# Shaping a nanobody to a nucleotidyl transferase

A phenylalanine, set in a loop just past a helix, is the only aromatic residue at this site on the target, a polymerase nucleotidyl transferase domain-containing protein from Lachnospiraceae. Every structure and binding outcome here is computed, not measured.

Target sequence: MNEIVLNDEIIEKVKKETTEMVKAVMGKDLVKVVLYGSCARGNYTQDSDIDIALITDCDRLEVKKYNSRIAEISMKLAMKYFSIVNFVCLPYAEFNQKKSWYSYFRNIDSEGEVLYG

Starting nanobody: ELQLVESGGGLVQAGGSLTVSCAASGRTISNYDLAWSRQAPGKERELVAGILRNGITFYADTVKGRFTISRDNAKNTLYLQMNSLKPEDTAMYYCAAIIDRGLFPSDDFLYWGQGTQVTVSG

A model of the two together, with the target as the first chain:
């Protein structure tokens, strides 16, 4: 088994491959893809997760229909890159409403790198 | 801490069948998404099959219809039944467990076995 550790090259490959796969799965329900967390801030370690927010144009109940396909994407990336990619799905209206006062959403908005949208 | 040990690999003729197993210890597998991957010499590691904790399964296109992933939570074991084997299936097969963030604090690695070799001749 090869030892692969998180680095800038892996992050760039994950950003590209994730964006392609989630666009194919979610189609027009996907508004934006945002890298956030330590990878977006540039202070990650070799043990860091890769955190990705999927901003959606459907409500929380409707977005659940994508759970298994998103889990499959996470599995593919984990097997290929030995990296945990964490997804969170955020409805666009809720994200925009709360980002001014909810620190978690504000951090995604202020520190995040937009990959799509 | 979850530990994974693969077994059941070996040499098999093309067209034959083989089941590989992954025994888990330390924690129960019931709260994990599980997968089999493989890596042939000189190739990138690829997902072969996955099974979510809710039972939903996935398969790589190259193995659909030939391979079946299953889990037995009572025996704490993951299986991959491989039928109609081809020389192209020759690889080291690894099982993996993907941690659910909501149940356990993150750690530095996916839980990962050491692999079992499958060699298909002919």
């Amino acid at each position: 088994m090869n030892e692969i550790v998180l680095n800038d090259e892996i992050i760039e490959k994950v950003k590209k491959e994730t964006t392609e796969m989630v666009k194919a799965v979610m189609g027009k329900d996907l508004v934006k893809v945002v890298l956030y967390g330590s990878c977006a801030r540039g202070n990650y370690t070799q043990d860091s997760d890769i955190d990705i927010a999927l901003i959606t144009d459907c409500d929380r109940l409707e977005v659940k229909k994508y759970n298994s396909r998103i889990a499959e994407i996470s599995m593919k990336l984990a097997m290929k890159y030995f990296s945990i990619v964490n997804f969170v799905c955020l409805p666009y209206a809720e994200f925009n409403q709360k980002k001014s006062w909810y620190s978690y959403f504000r951090n995604i908005d202020s520190e995040g790198e937009v990959l799509y949208g | 801490e979850l530990q994974l040990v693969e077994s059941g690999g070996g040499l098999v003729q093309a067209g034959g069948s083989l089941t590989v197993s992954c025994a888990a210890s330390g924690r129960t597998i019931s709260n994990y998404d599980l997968a089999w991957s493989r890596q042939a010499p000189g190739k990138e590691r690829e997902l072969v099959a996955g099974i979510l904790r809710n039972g939903i399964t996935f398969y790589a296109d190259t193995v659909k219809g030939r391979f079946t992933i299953s889990r037995d939570n009572a025996k704490n074991t993951l299986y991959l039944q491989m039928n109609s084997l081809k020389p192209e299936d020759t690889a080291m097969y690894y099982c993996a467990a993907i941690i659910d963030r909501g149940l356990f604090p993150s750690d530095d690695f996916l839980y990962w076995g050491q692999g079992t070799q499958v060699t298909v001749s002919g």

Numbering runs sequentially along each chain, with no antibody scheme. Target residues are labelled as such; all others belong to the nanobody, whose binding loops are CDR1, CDR2 and CDR3. Each design is made from, and compared with, the best so far, called the working design.

## Across the binding loops

Q: Do L52Y, R101H and D108Y improve recognition of the target?

A: No, predicted recognition worsens. These edits put aromatic rings into CDR2 and CDR3, but neither this design nor the start can be placed reliably on the target, so contacts offer no explanation.

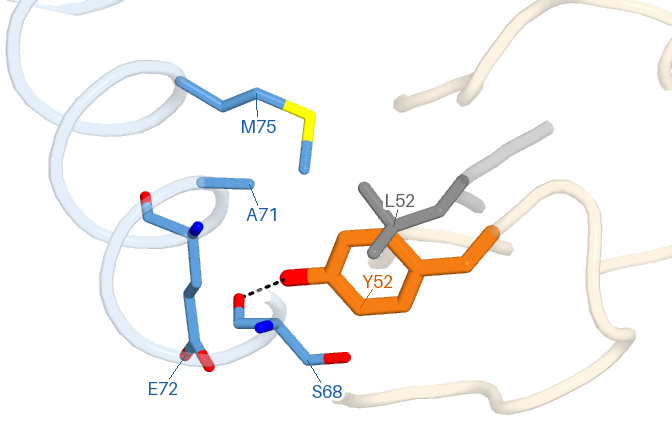
L52Y beside target Ser68, Ala71, Glu72 and Met75, with the old side chain gray, the new one orange and the target blue. In every panel, a dashed line is a polar contact in that particular model; the discussion ignores those that don't recur across predictions.

Q: Consider F58H, I99L and L110Y. Do they raise, lower or preserve binding?

A: They lower predicted binding. CDR2 receives a more polar ring, while CDR3 gets a differently branched side chain and a bulkier one. The docking remains too uncertain to show why this fares worse.

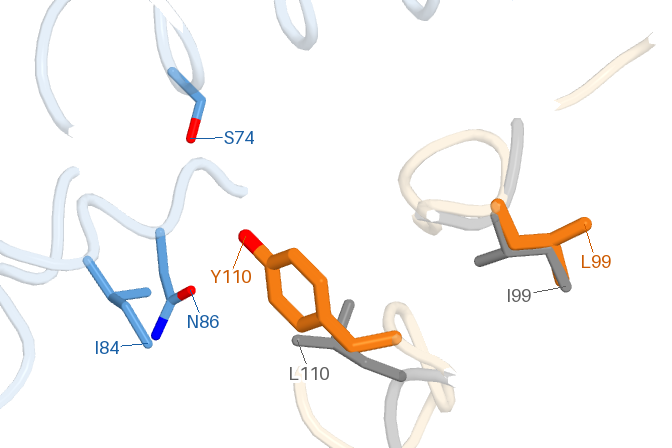
L110Y and I99L near target Ser74, Ile84 and Asn86.

Q: Is pairing N31Y with S106D harmful or helpful?

A: Helpful, the prediction suggests, and both edits enter the working design. The nanobody now takes a definite position, yet neither Tyr31 in CDR1 nor Asp106 in CDR3 keeps in touch with the target. Either might act indirectly, perhaps through loop shape.

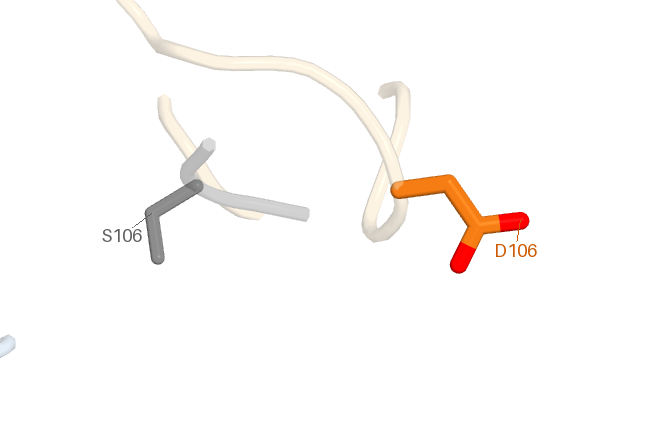
S106D, with no target residue close enough to draw.

## Facing the target's helix and loops

Q: Do L34F, F58W and L110F confer improved recognition?

A: No, modelled recognition worsens sharply. In the working design, Leu34 in CDR1 grazes target Met75, Phe58 rests against target Ala71, Glu72 and Met75, and Leu110 meets target Phe82. With all three enlarged, no dependable arrangement emerges. The replacements remain hydrophobic, so crowding is a plausible cause.

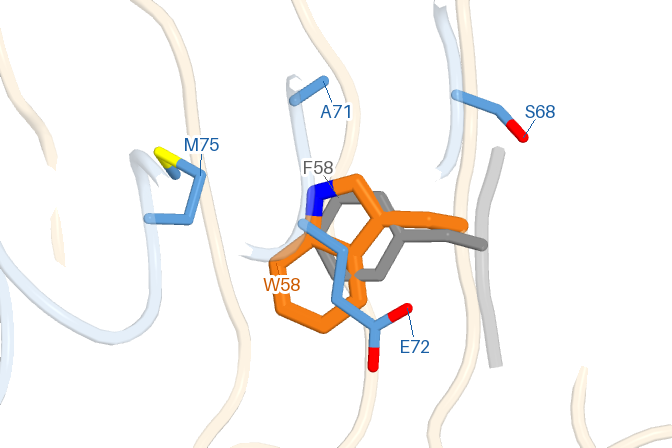
F58W beside target Ser68, Ala71, Glu72 and Met75.

Q: Take D33L, Y59P and R101S. Does binding rise, fall or hold?

A: It is predicted to fall. Asp33 in CDR1 and Tyr59 in CDR2 only brush the target, whereas Arg101 lies against target Ile84 and holds target Asp47 by a salt bridge and a hydrogen bond to its backbone. The edited design has no clear placement. Serine cannot supply that positive charge, though proline may also distort CDR2.

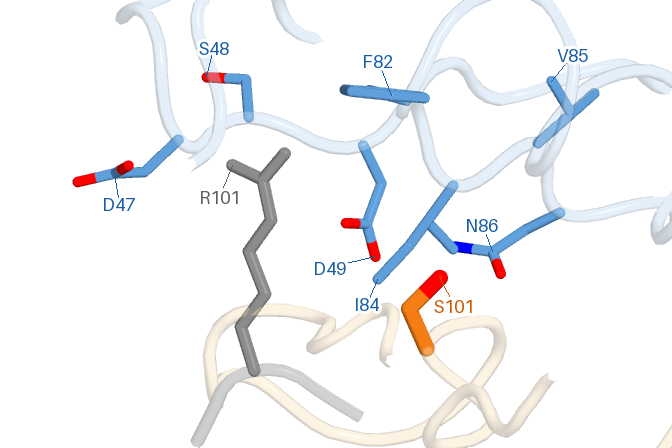
R101S, overlaid on the earlier complex near target Asp47, Asp49 and Ile84.

Q: Are D108Q and F109I harmful or helpful?

A: Neither, apparently: predicted binding is similar, and the working design stays. In CDR3, Phe109 covers target Phe82, Ser83 and Ile84, while the smaller Ile109 just reaches the last of these. Unlike Asp108, however, Gln108 engages the surface, hydrogen-bonding to target Ser74 and leaning on target Ile84. The nanobody shifts, and gains may offset losses.

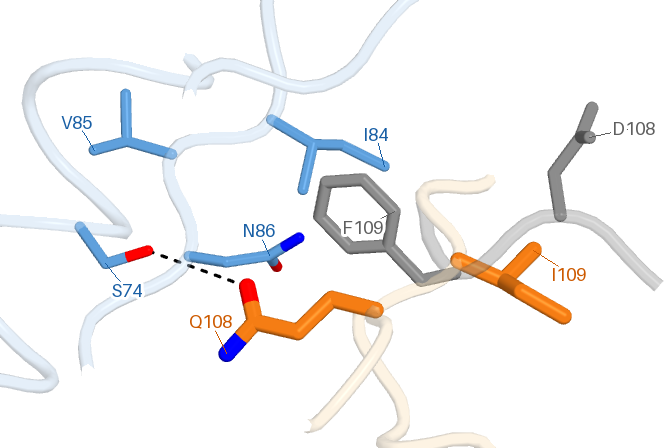
F109I and D108Q near target Ser74, Ile84, Val85 and Asn86.

Q: Do D33P, R53T and T57I improve recognition?

A: No; computed recognition is essentially unaffected, and the edits are set aside. Position 33 still skims target Met75, and position 53 in CDR2 still makes no lasting contact. The backbone hydrogen bond from position 57 to target Ser68 disappears, as does Arg101's salt bridge. New packing against target Met79 and a salt bridge from Glu44 to target Lys80 may compensate.

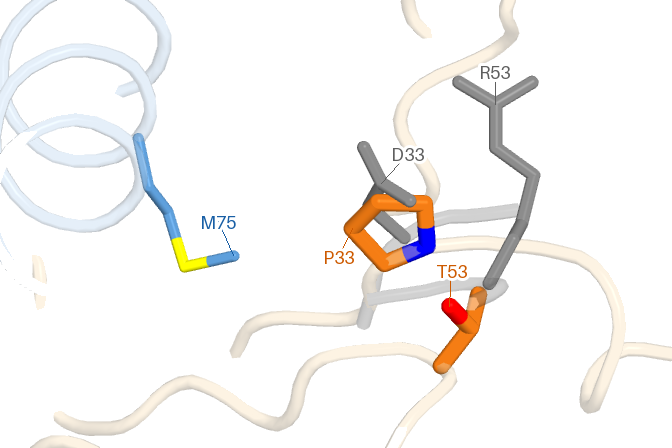
D33P and R53T with target Met75.

Q: Consider D108S with L110Y. Is binding raised, lowered or preserved?

A: Lowered, in the prediction. Asp108 has no regular partner to lose, but Leu110 sits against target Phe82, and the edited design cannot be positioned reliably. Every design with a ring at 110 has fared worse, which hints at a poor fit, although other edits always came along.

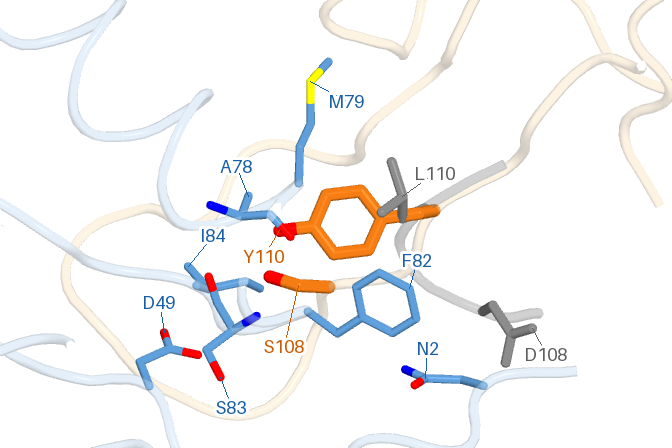
L110Y and D108S, overlaid on the earlier complex near target Met79, Phe82 and Ile84.

Q: Do G50I and F58D harm or help?

A: They appear very harmful to predicted binding. Gly50 in CDR2 lies at the edge of target Met75, which Phe58 also contacts; after the edits, the docking is uncertain. Isoleucine may crowd that space, or aspartate may be repelled by target Glu72.

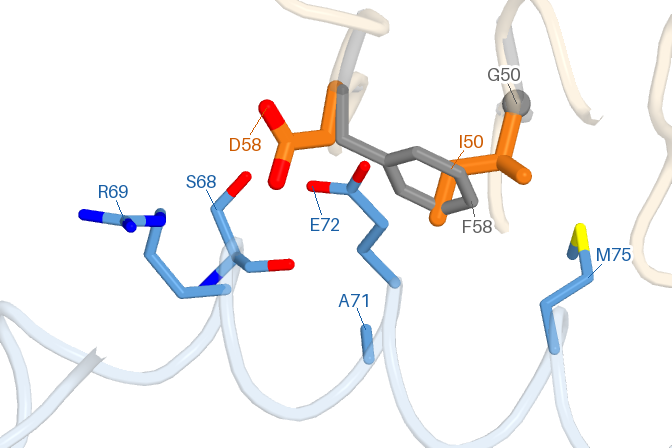
F58D and G50I, overlaid on the earlier complex near target Ala71, Glu72 and Met75.

Q: Does I98E confer improved recognition of the target?

A: No, predicted recognition becomes far worse. Ile98 in CDR3 nestles against target Met75, and this edit alone leaves the complex poorly defined. The likely cost is stripping water from a charged group to bring it against a hydrophobic surface.

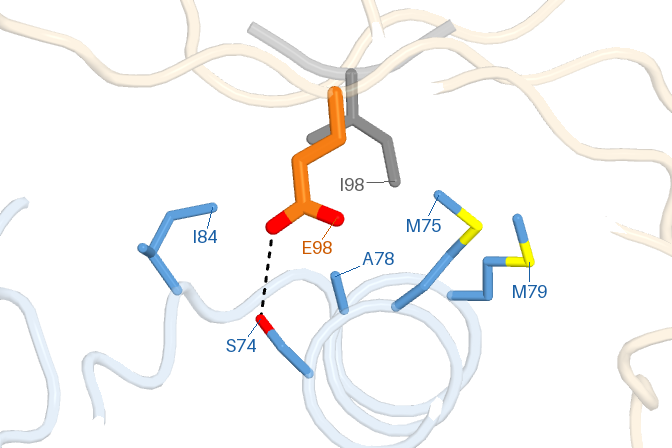
I98E among target Met75, Ala78, Met79 and Ile84.

Q: Take T57N, F58M and R101D. Do they raise, lower or preserve binding?

A: They lower modelled binding greatly. Beforehand, Thr57 and Phe58 engage the target helix and Arg101 pairs with target Asp47; afterwards, no arrangement can be trusted. Reversing the charge at 101 could turn attraction into repulsion, but the CDR2 edits may share the blame.

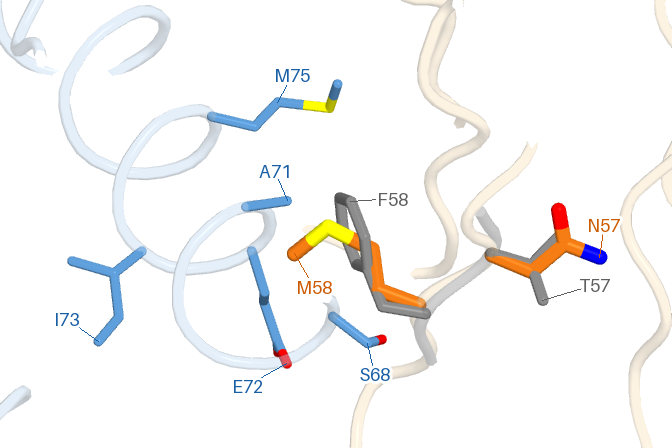
F58M and T57N, overlaid on the earlier complex near target Ser68, Glu72 and Met75.

Q: Is F58T harmful or helpful?

A: Helpful, by the prediction, so Thr58 joins the working design. It gives up the ring's contact with target Met75 but stays against target Ala71 and Glu72, and it hydrogen-bonds to both the side chain and backbone of target Ser68. A small, uncharged polar group seems to suit this end of the helix. Elsewhere, framework Asp61 gains a salt bridge to target Arg69, while Leu47 and Ile98 let go of target Met75.

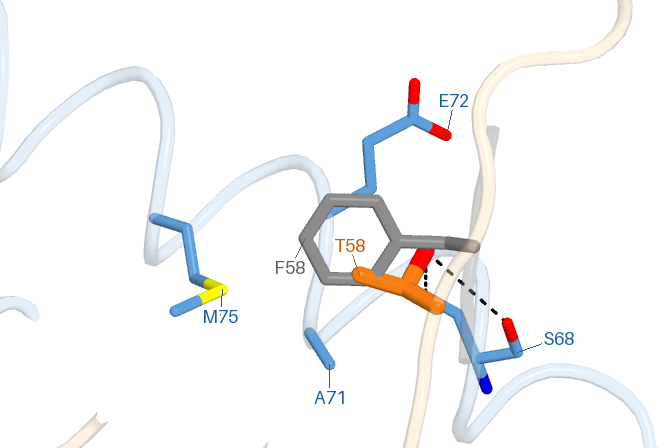
F58T beside target Ser68, Ala71, Glu72 and Met75.

Q: Do Y31N, T58F and I98V improve recognition?

A: Yes, predicted recognition improves, and all three are carried forward. Position 31 has no stable contact either way. Phe58 trades threonine's hydrogen bonds for packing that spans target Ser68, Ala71, Glu72 and Met75. Ile98 had been touching target Ala78 and Met79; the shorter Val98 keeps only the former, and Leu47 replaces Leu52 against target Met75. Valine may let the ring settle better, but no design tests it alone.

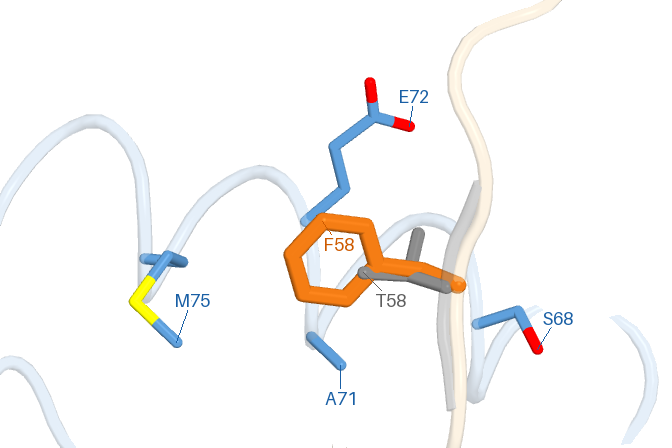
T58F beside target Ser68, Ala71, Glu72 and Met75.

Q: Consider F109R. Does it raise, lower or preserve binding?

A: It lowers predicted binding steeply. Phe109 spreads over target Ala78, Phe82, Ser83 and Ile84, whereas Arg109 merely grazes target Ile84. The nanobody moves, and CDR2 loses contacts with target Asn67 and Ser68. Despite new contacts elsewhere, a charged side chain seems a poor match for this largely nonpolar patch.

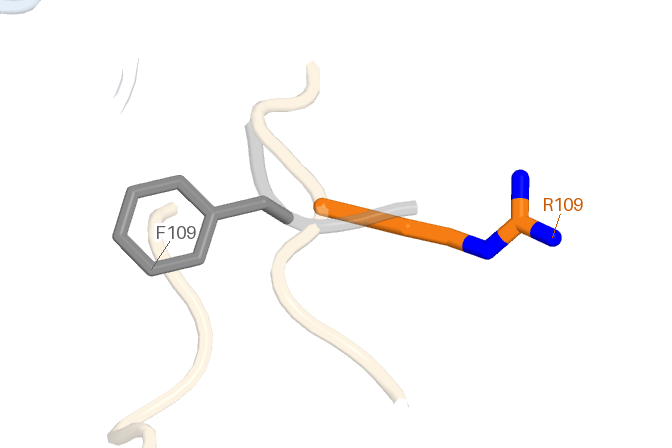
F109R, with the earlier nanobody overlaid on the new arrangement and no target residue in drawing range.

## The flanks of position 58

Q: Is Y59R harmful or helpful?

A: Neither, according to the model, and Tyr59 stays. Both side chains make only glancing contact with target Glu72. Arginine forms no salt bridge there, a reminder that nearby opposite charges need not pair.

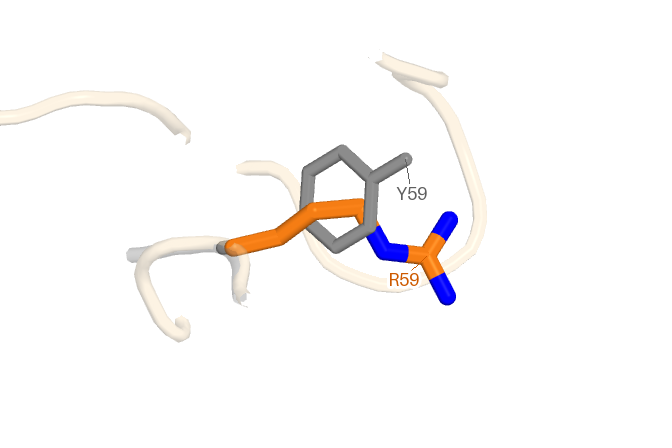
Y59R, with no target residue near enough to show.

Q: Does T57Q confer improved recognition?

A: No; predicted recognition is about the same, and Thr57 is retained. The hydrogen bond to target Ser68 survives, plausibly because it comes from the backbone, although its loss in the Ile57 design shows it is not guaranteed. An added salt bridge from Arg101 to target Glu3 brings no evident benefit.

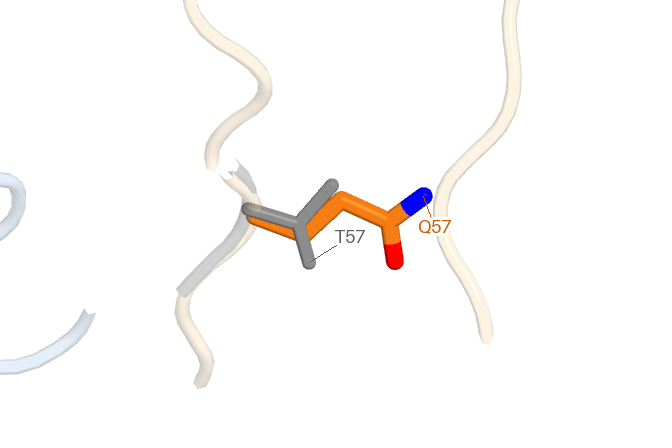
T57Q, with no target residue close enough to draw.

## The whole interface

The best design is the one produced by Y31N, T58F and I98V. Because positions 31 and 58 return to their original residues, it differs from the start only by I98V and S106D, yet it is predicted to bind far better, with a well-defined interface.

Final nanobody: ELQLVESGGGLVQAGGSLTVSCAASGRTISNYDLAWSRQAPGKERELVAGILRNGITFYADTVKGRFTISRDNAKNTLYLQMNSLKPEDTAMYYCAAVIDRGLFPDDDFLYWGQGTQVTVSG

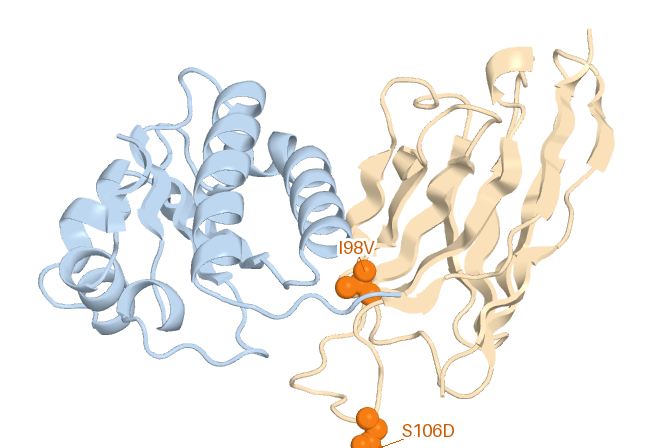
The final complex, with the target pale blue, the nanobody pale orange and side chains that differ from the start as orange spheres.

The predictions favor hydrophobic cover for the target helix and the loop after it. Ala35, Leu47 and Phe58 meet target Met75; Leu47, Leu110 and Trp112 meet target Met79; Val98 meets target Ala78; and Phe109 and Leu110 share target Phe82. Polar contacts line the edges, joining Thr57's backbone to target Ser68, Asp61 to target Arg69 and Arg101 to target Asp47.

The favored pattern is a compact nonpolar residue at 98, a hydrophobic one at 109, and either phenylalanine for packing or threonine for hydrogen bonding at 58. Support for Arg101, Leu110 and the non-contacting Asp106 comes only from combined edits, while positions 57 and 59 tolerate long polar side chains. The predictions warn most clearly against glutamate at 98 and arginine at 109, and more tentatively against acids at 58 or 101 and extra bulk at 58 or 110.